Biochemist: A phenylalanine on a strand of the target, the ribosome assembly RNA-binding protein YhbY from Eubacteriales, marks the site for this nanobody. Both chains are numbered sequentially.

Target: MLNSKQRAYLMKMASSISPIFQIGKSSLTSEIIEAVDAALEKRELIKISVLKNCADDPKELSEMIAERTRSQVVQVIGKKIVLFRVSKKKPVIELPKT

Starting nanobody: QVQLQESGGGLVQPGGSLRLSCAASGSTSSINSMGWYRQAPGKQREQVATIYSVGIINYADSVKGRFTISRDNAKNTVYLQMNSLKPEDTAVYYCNAKTEISRYHLESSWGQGTQVTVSS

Co-folded model of the target and the binder:
Amino acid sequence: MLNSKQRAYLMKMASSISPIFQIGKSSLTSEIIEAVDAALEKRELIKISVLKNCADDPKELSEMIAERTRSQVVQVIGKKIVLFRVSKKKPVIELPKT
Amino acid sequence: QVQLQESGGGLVQPGGSLRLSCAASGSTSSINSMGWYRQAPGKQREQVATIYSVGIINYADSVKGRFTISRDNAKNTVYLQMNSLKPEDTAVYYCNAKTEISRYHLESSWGQGTQVTVSS
Repeated sequence: MLNSKQRAYLMKMASSISPIFQIGKSSLTSEIIEAVDAALEKRELIKISVLKNCADDPKELSEMIAERTRSQVVQVIGKKIVLFRVSKKKPVIELPKT
Repeated sequence: QVQLQESGGGLVQPGGSLRLSCAASGSTSSINSMGWYRQAPGKQREQVATIYSVGIINYADSVKGRFTISRDNAKNTVYLQMNSLKPEDTAVYYCNAKTEISRYHLESSWGQGTQVTVSS
């Protein structure tokens, strides 16, 4: 679980991160879950955009994705979802302690 | 750096078909996605179709079912097959590639554009 200091750290880091792909009208599929899982392992922190023609609410999508990928939702702003998960093979992001 | 070369635009009657091609050269191993955008006079550039290296494909609602994006991985080339063309599809079509310049940052490269005109 992320505390408020760790969440703020990740939010600041994510402000400049490019979205890596988009969720469109077909919404959440097993292919998207697999792609998110691989991206989290590679990058630990990712941003996904939701196209305006996607009928599903970005906040609800973020919660479903986090559950399926065992990741944390860092933030949802408008049509952008930020997710975090520590890599098993090559952790890079060091969260602040205290 | 990635360079993009588009081809396949032209003039076609309503109901007709065109196939656009976009060949990428340069540092192609870092490509995250390729696709097409279009811009009609007086309108904002809009996404038409995007194919991600991970296999995800997105289409604009206005073209879904009529347009098909595909990729030839060996040639680093994407194709846009445009069927059942309508006057509303008239625009300059731009190829786009997004490449990784770092772990968290992507950079866009754009082609020069190719004109598609659908009129009777």

Structural biologist: That residue is F21, which faces the binder's CDR2. All structures and outcomes here come from computation, not from an assay. Each step is compared with the reference, the best design so far.

Biochemist: Is H105G, in CDR3, expected to increase affinity?

Structural biologist: No, a large decrease is expected. The binder's H105 hydrogen-bonds to the backbone of target S16, and with glycine no reliable complex emerges. Losing that side chain and loosening the loop could both contribute.

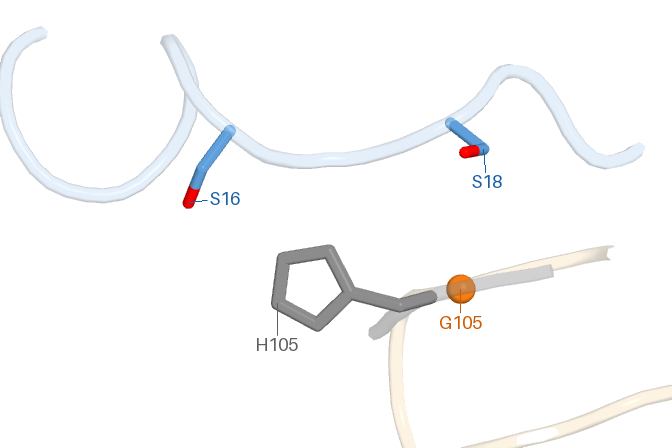
H105G near target S16 and S18, with the old side chain gray, the new one orange and target residues blue. The close-ups each come from a single predicted structure, whose polar contacts are dashed; the text goes by what most predictions agree on, which may be fewer bonds.

Biochemist: Is R103I, in the same loop, likely to strengthen binding?

Structural biologist: Yes, likely, and it becomes the reference. Arginine hydrogen-bonds to the backbone of target K42. Isoleucine instead packs against target R43 and bonds to it through its own backbone. A nonpolar side chain plausibly suits these basic neighbors better than another positive charge.

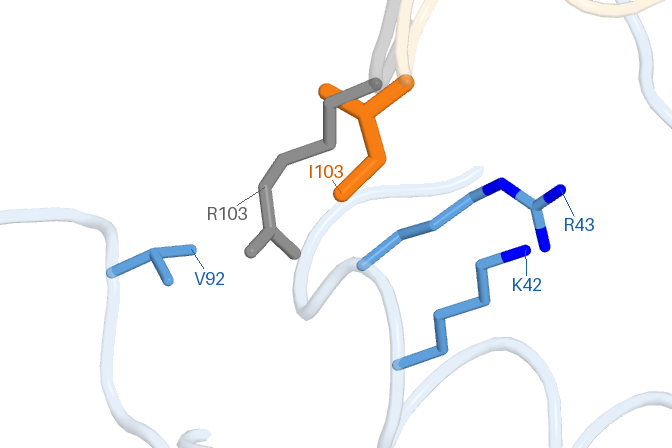
R103I near target K42, R43 and V92.

Biochemist: Would H105N give me a better binder?

Structural biologist: No, a worse one is predicted. Asparagine hydrogen-bonds to target S18 in place of the S16 backbone. Binder Y59 gains a backbone bond to target N53, but the exchange apparently doesn't pay.

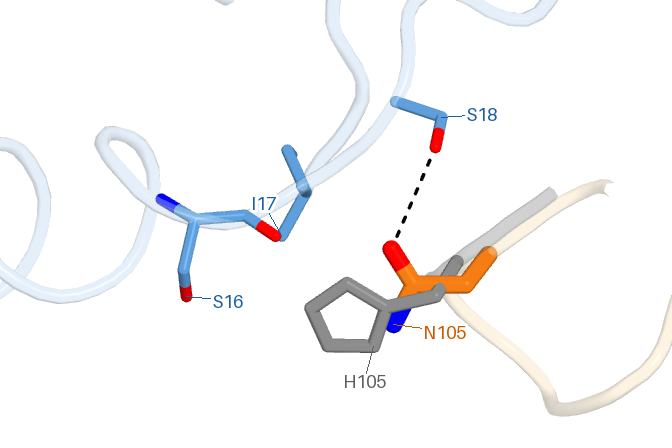
H105N near target S16, I17 and S18.

Biochemist: Does L106M, next door, weaken or strengthen the grip?

Structural biologist: Neither, the modelled grip is essentially unchanged. Methionine keeps leucine's backbone bond and packing with target S18 and also reaches I20, whose backbone gains a bond from binder N32. The extra contacts bring no clear benefit, so leucine stays.

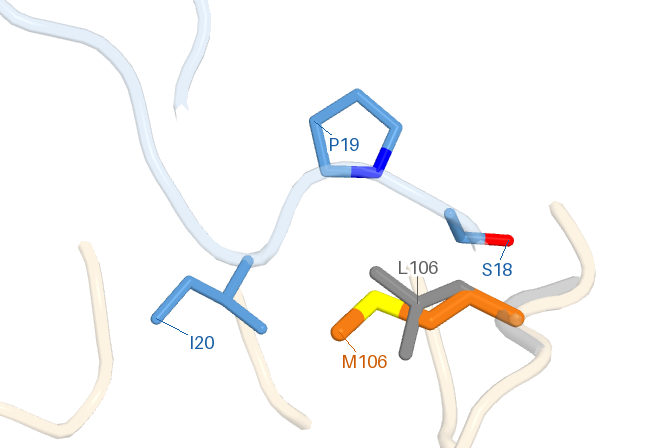
L106M near target S18, P19 and I20.

Biochemist: Is an increase in affinity expected from E100W, in CDR3?

Structural biologist: No, a steep drop. The binder's E100 forms salt bridges with target K42 and R43. Tryptophan is bulky and cannot neutralize them, which may explain why no credible pose is found.

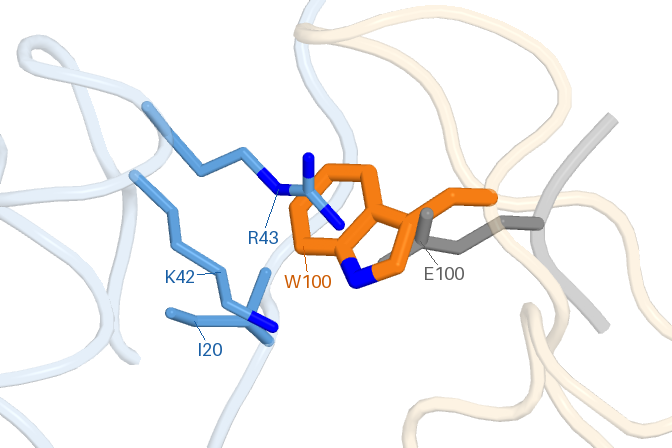
E100W near target I20, K42 and R43.

Biochemist: Is the CDR2 pair I56A/N58M likely to strengthen binding?

Structural biologist: Yes, likely, and both are carried forward. I56 packs on target F21 and I32, while the smaller alanine sits against helix residues E31 and I32. Methionine gives up N58's bond to the target Q22 backbone, keeps L51 and adds packing on S27.

Elsewhere, binder Y52 loses a bond to Q22 as Y37 gains one, and framework D61 and K64 bond to target S26. The interface seems to resettle, and neither substitution can take the credit alone.

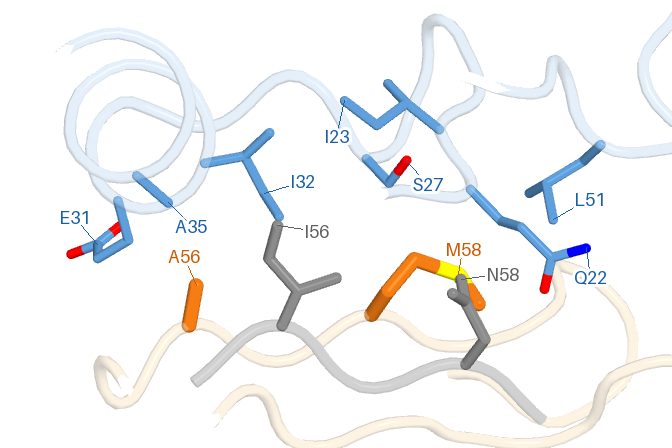
I56A/N58M near target Q22, S27, E31, I32 and L51.

Biochemist: On this reference, would H105N make a better binder?

Structural biologist: No, the prediction is again worse. The bond to the target's S16 backbone gives way to one with S18, and binder M58 loses its packing on L51. A polar side chain alone seems not to replace histidine.

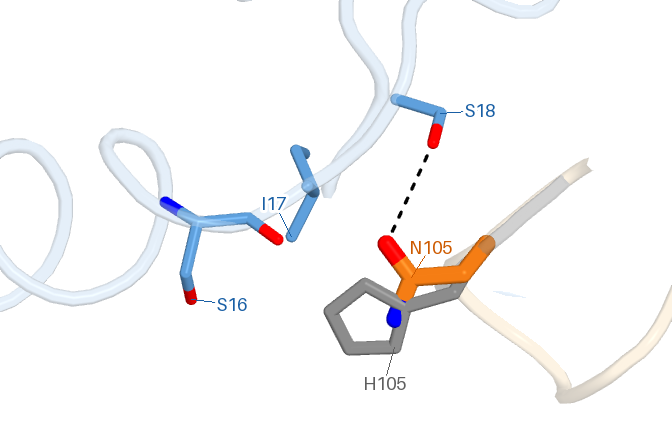
H105N near target S16, I17 and S18.

Biochemist: And does H105G now weaken or strengthen the grip?

Structural biologist: It weakens the predicted grip greatly. Without histidine's bond to target S16, there is again no dependable pose, despite the altered CDR2.

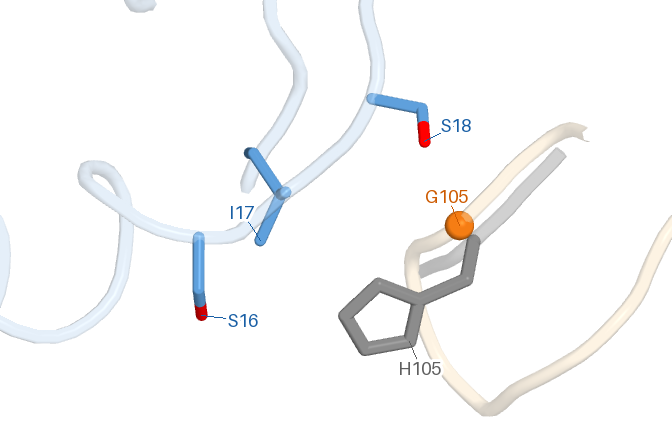
H105G overlaid on the reference pose, near target S16, I17 and S18.

Biochemist: Is Y52H/M58W, in CDR2, expected to raise affinity?

Structural biologist: No, a large decrease is expected. Y52 packs on target F21 and bonds to the Q22 backbone, while M58 lies against S27 and L51. The variant has no convincing placement. Histidine may be too short or tryptophan too bulky, but their effects can't be separated.

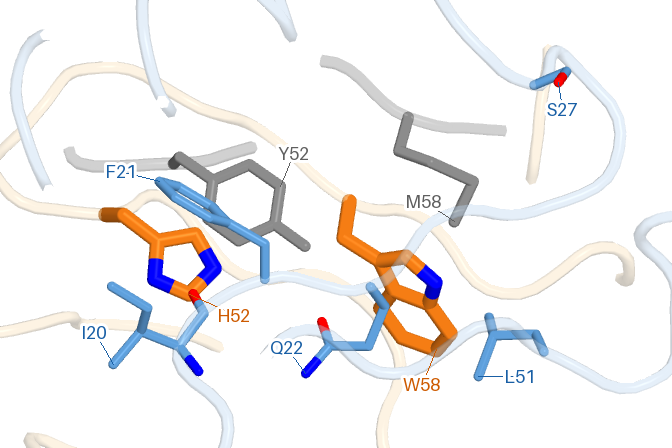
Y52H/M58W near target F21, Q22, S27 and L51.

Biochemist: Is V54T, also in CDR2, likely to strengthen binding?

Structural biologist: Yes, likely, and it joins the reference. Valine only grazes A35 on the target helix. Threonine packs against it, and binder Y52 gains contact with target I32. The two side chains are similar in size and the hydroxyl shows no bond to the target, so I infer a subtly better fit.

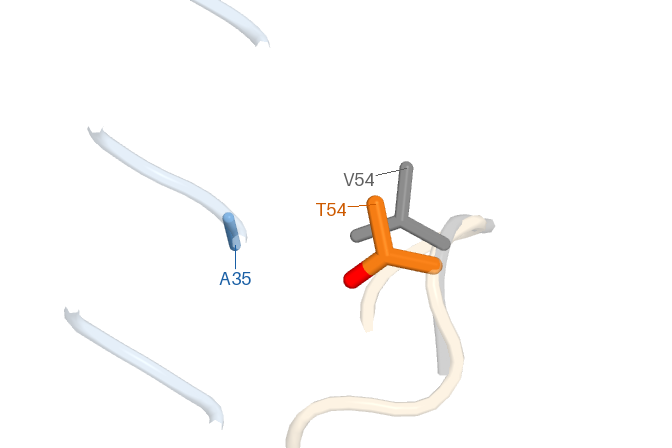
V54T near target A35.

Biochemist: Would T54W give me a better binder than that?

Structural biologist: No, a far worse one is predicted. Threonine's packing on target A35 gives way to an uncertain pose. There is probably too little room beside the helix for an indole ring.

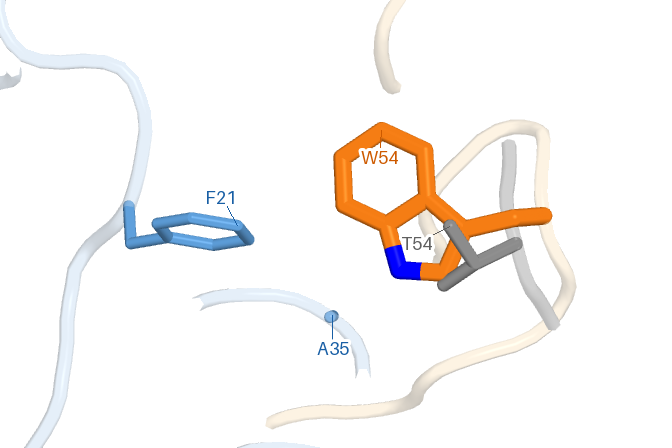
T54W near target F21 and A35.

Biochemist: Does A56I, restoring the starting residue, weaken or strengthen the grip?

Structural biologist: It weakens the modelled grip sharply. Isoleucine touches target E31 and I32 just as alanine does, and binder M58 even gains I23 and I32. However, binder Q47 loses target L51, Y52 loses I32, and K64 loses its bond to S26. With M58 and T54 present, the extra bulk may shift the binder off its other contacts.

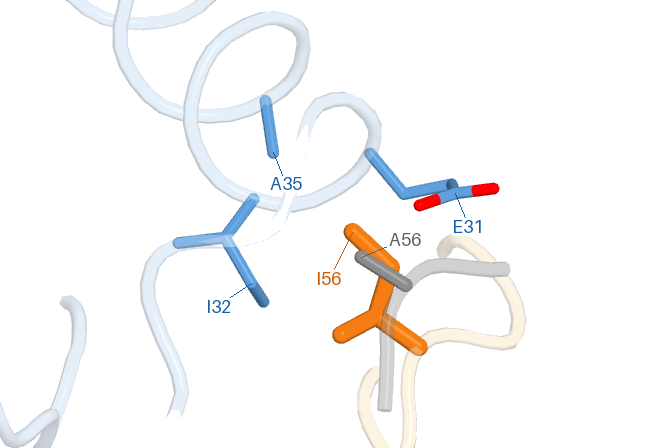
A56I near target E31, I32 and A35.

Biochemist: Is Y59F/Y104L, spanning CDR2 and CDR3, expected to increase affinity?

Structural biologist: No, a large decrease is expected, with no trustworthy pose. Y59 only brushes target L51. Y104 packs on target M13, I17 and R43, pairs backbones with S18 and bonds to the R43 backbone. Losing that ring is the likelier cause, though the pair leaves this unproven.

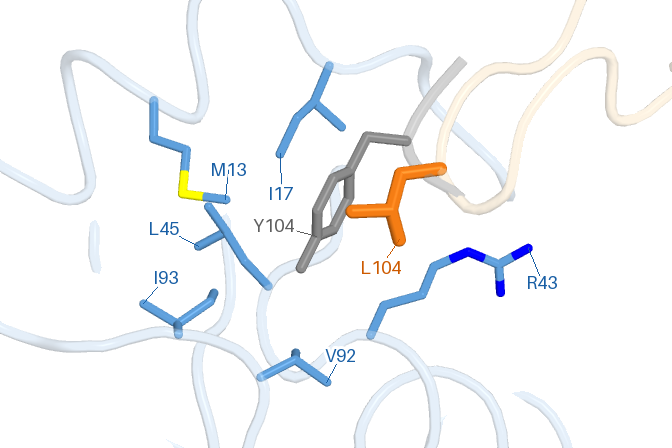
Y104L overlaid on the reference pose, near target M13, I17, R43 and L45.

Biochemist: Is I57T, in CDR2, likely to strengthen binding?

Structural biologist: No, it is probably neutral, so isoleucine stays. It skims target I32, and threonine skims E31 and I32, suggesting a peripheral position. Binder M58 gains packing on target I23 and I32, and Y59 a backbone bond to S27, without evident benefit.

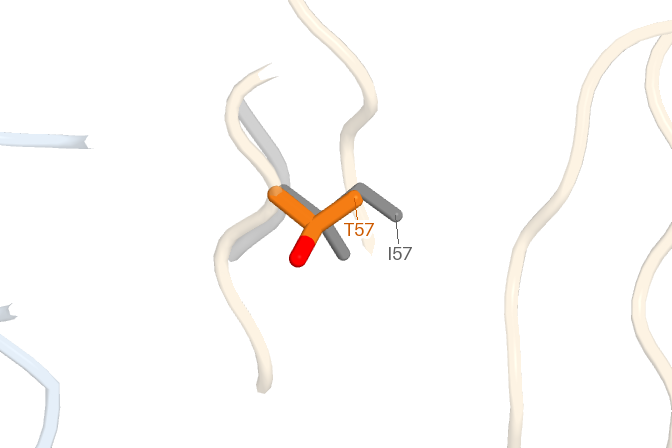
I57T, with no target residue close enough to be drawn.

Biochemist: Would N32F, in CDR1, give me a better binder?

Structural biologist: No, a much worse one is predicted. In the reference, the binder's N32 makes only glancing contact with target I20 and R43, yet phenylalanine leaves the complex poorly defined. The contacts don't explain that, though crowding is possible.

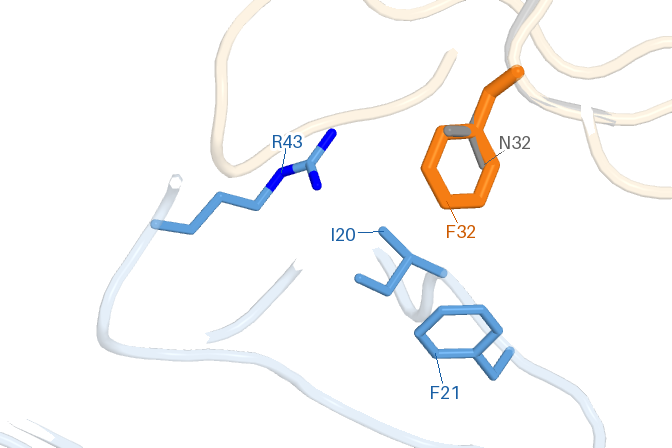
N32F overlaid on the reference pose, near target I20, F21 and R43.

Biochemist: Does E100K weaken or strengthen the grip?

Structural biologist: It greatly weakens the predicted grip, leaving no reliable pose. Lysine puts a positive charge where glutamate pairs with target K42 and R43. Together with the tryptophan result, this suggests the negative charge matters.

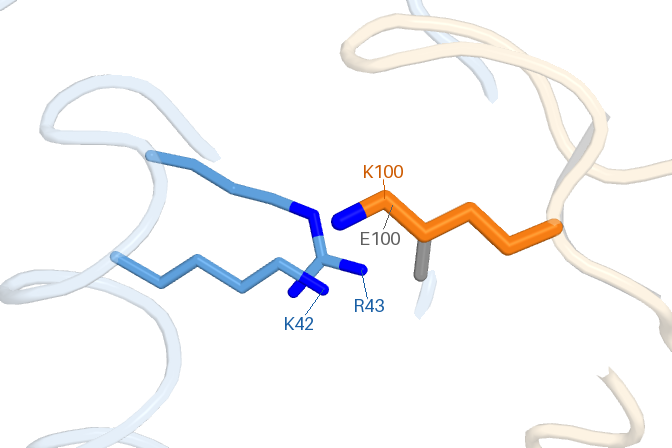
E100K overlaid on the reference pose, near target K42 and R43.

Biochemist: Is A56W expected to increase affinity?

Structural biologist: No, a large decrease is expected. Alanine nestles against target E31 and I32, whereas tryptophan yields no credible complex. As with isoleucine, the space seems too tight.

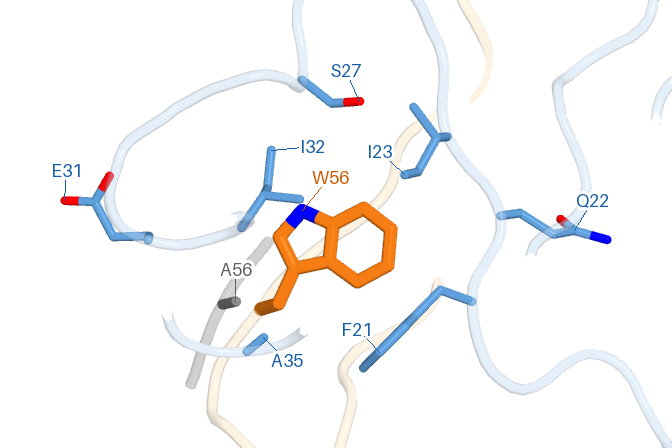
A56W near target F21, E31, I32 and A35.

Biochemist: Which design comes out best overall?

Structural biologist: The one carrying V54T/I56A/N58M/R103I. It is predicted to bind far better than the start, with a confidently modelled interface.

Final nanobody: QVQLQESGGGLVQPGGSLRLSCAASGSTSSINSMGWYRQAPGKQREQVATIYSTGAIMYADSVKGRFTISRDNAKNTVYLQMNSLKPEDTAVYYCNAKTEISIYHLESSWGQGTQVTVSS

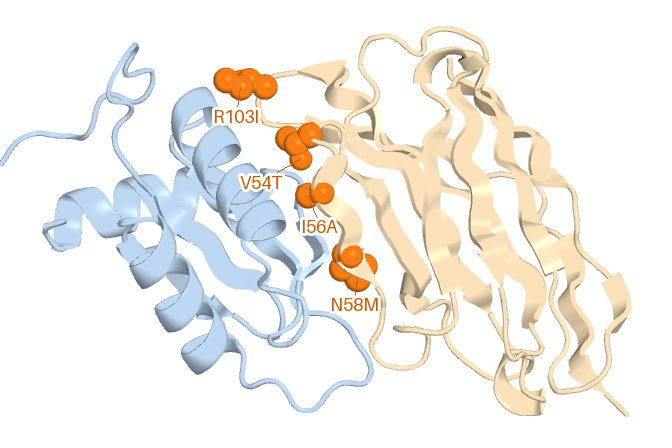
The final complex, with the target pale blue, the binder pale orange and side chains that differ from the start as orange spheres.

Biochemist: What does this target want from a binder?

Structural biologist: In CDR3, the predictions favor glutamate at 100 facing target K42 and R43, nonpolar isoleucine at 103, and histidine at 105 bonding to the S16 backbone. Leucine or methionine serves at 106.

In CDR2, they favor small side chains against the target helix, threonine at 54 and alanine at 56, with methionine at 58 lying on target S27 and L51. The tyrosines at 52 and 104, covering target F21 and M13/I17 respectively, look worth keeping, although each is changed only as part of a pair.

They disfavor bulky aromatics at binder positions 32, 54 and 56, removing or reversing the charge at 100, and glycine or asparagine at 105. Extra contacts alone don't guarantee a predicted gain.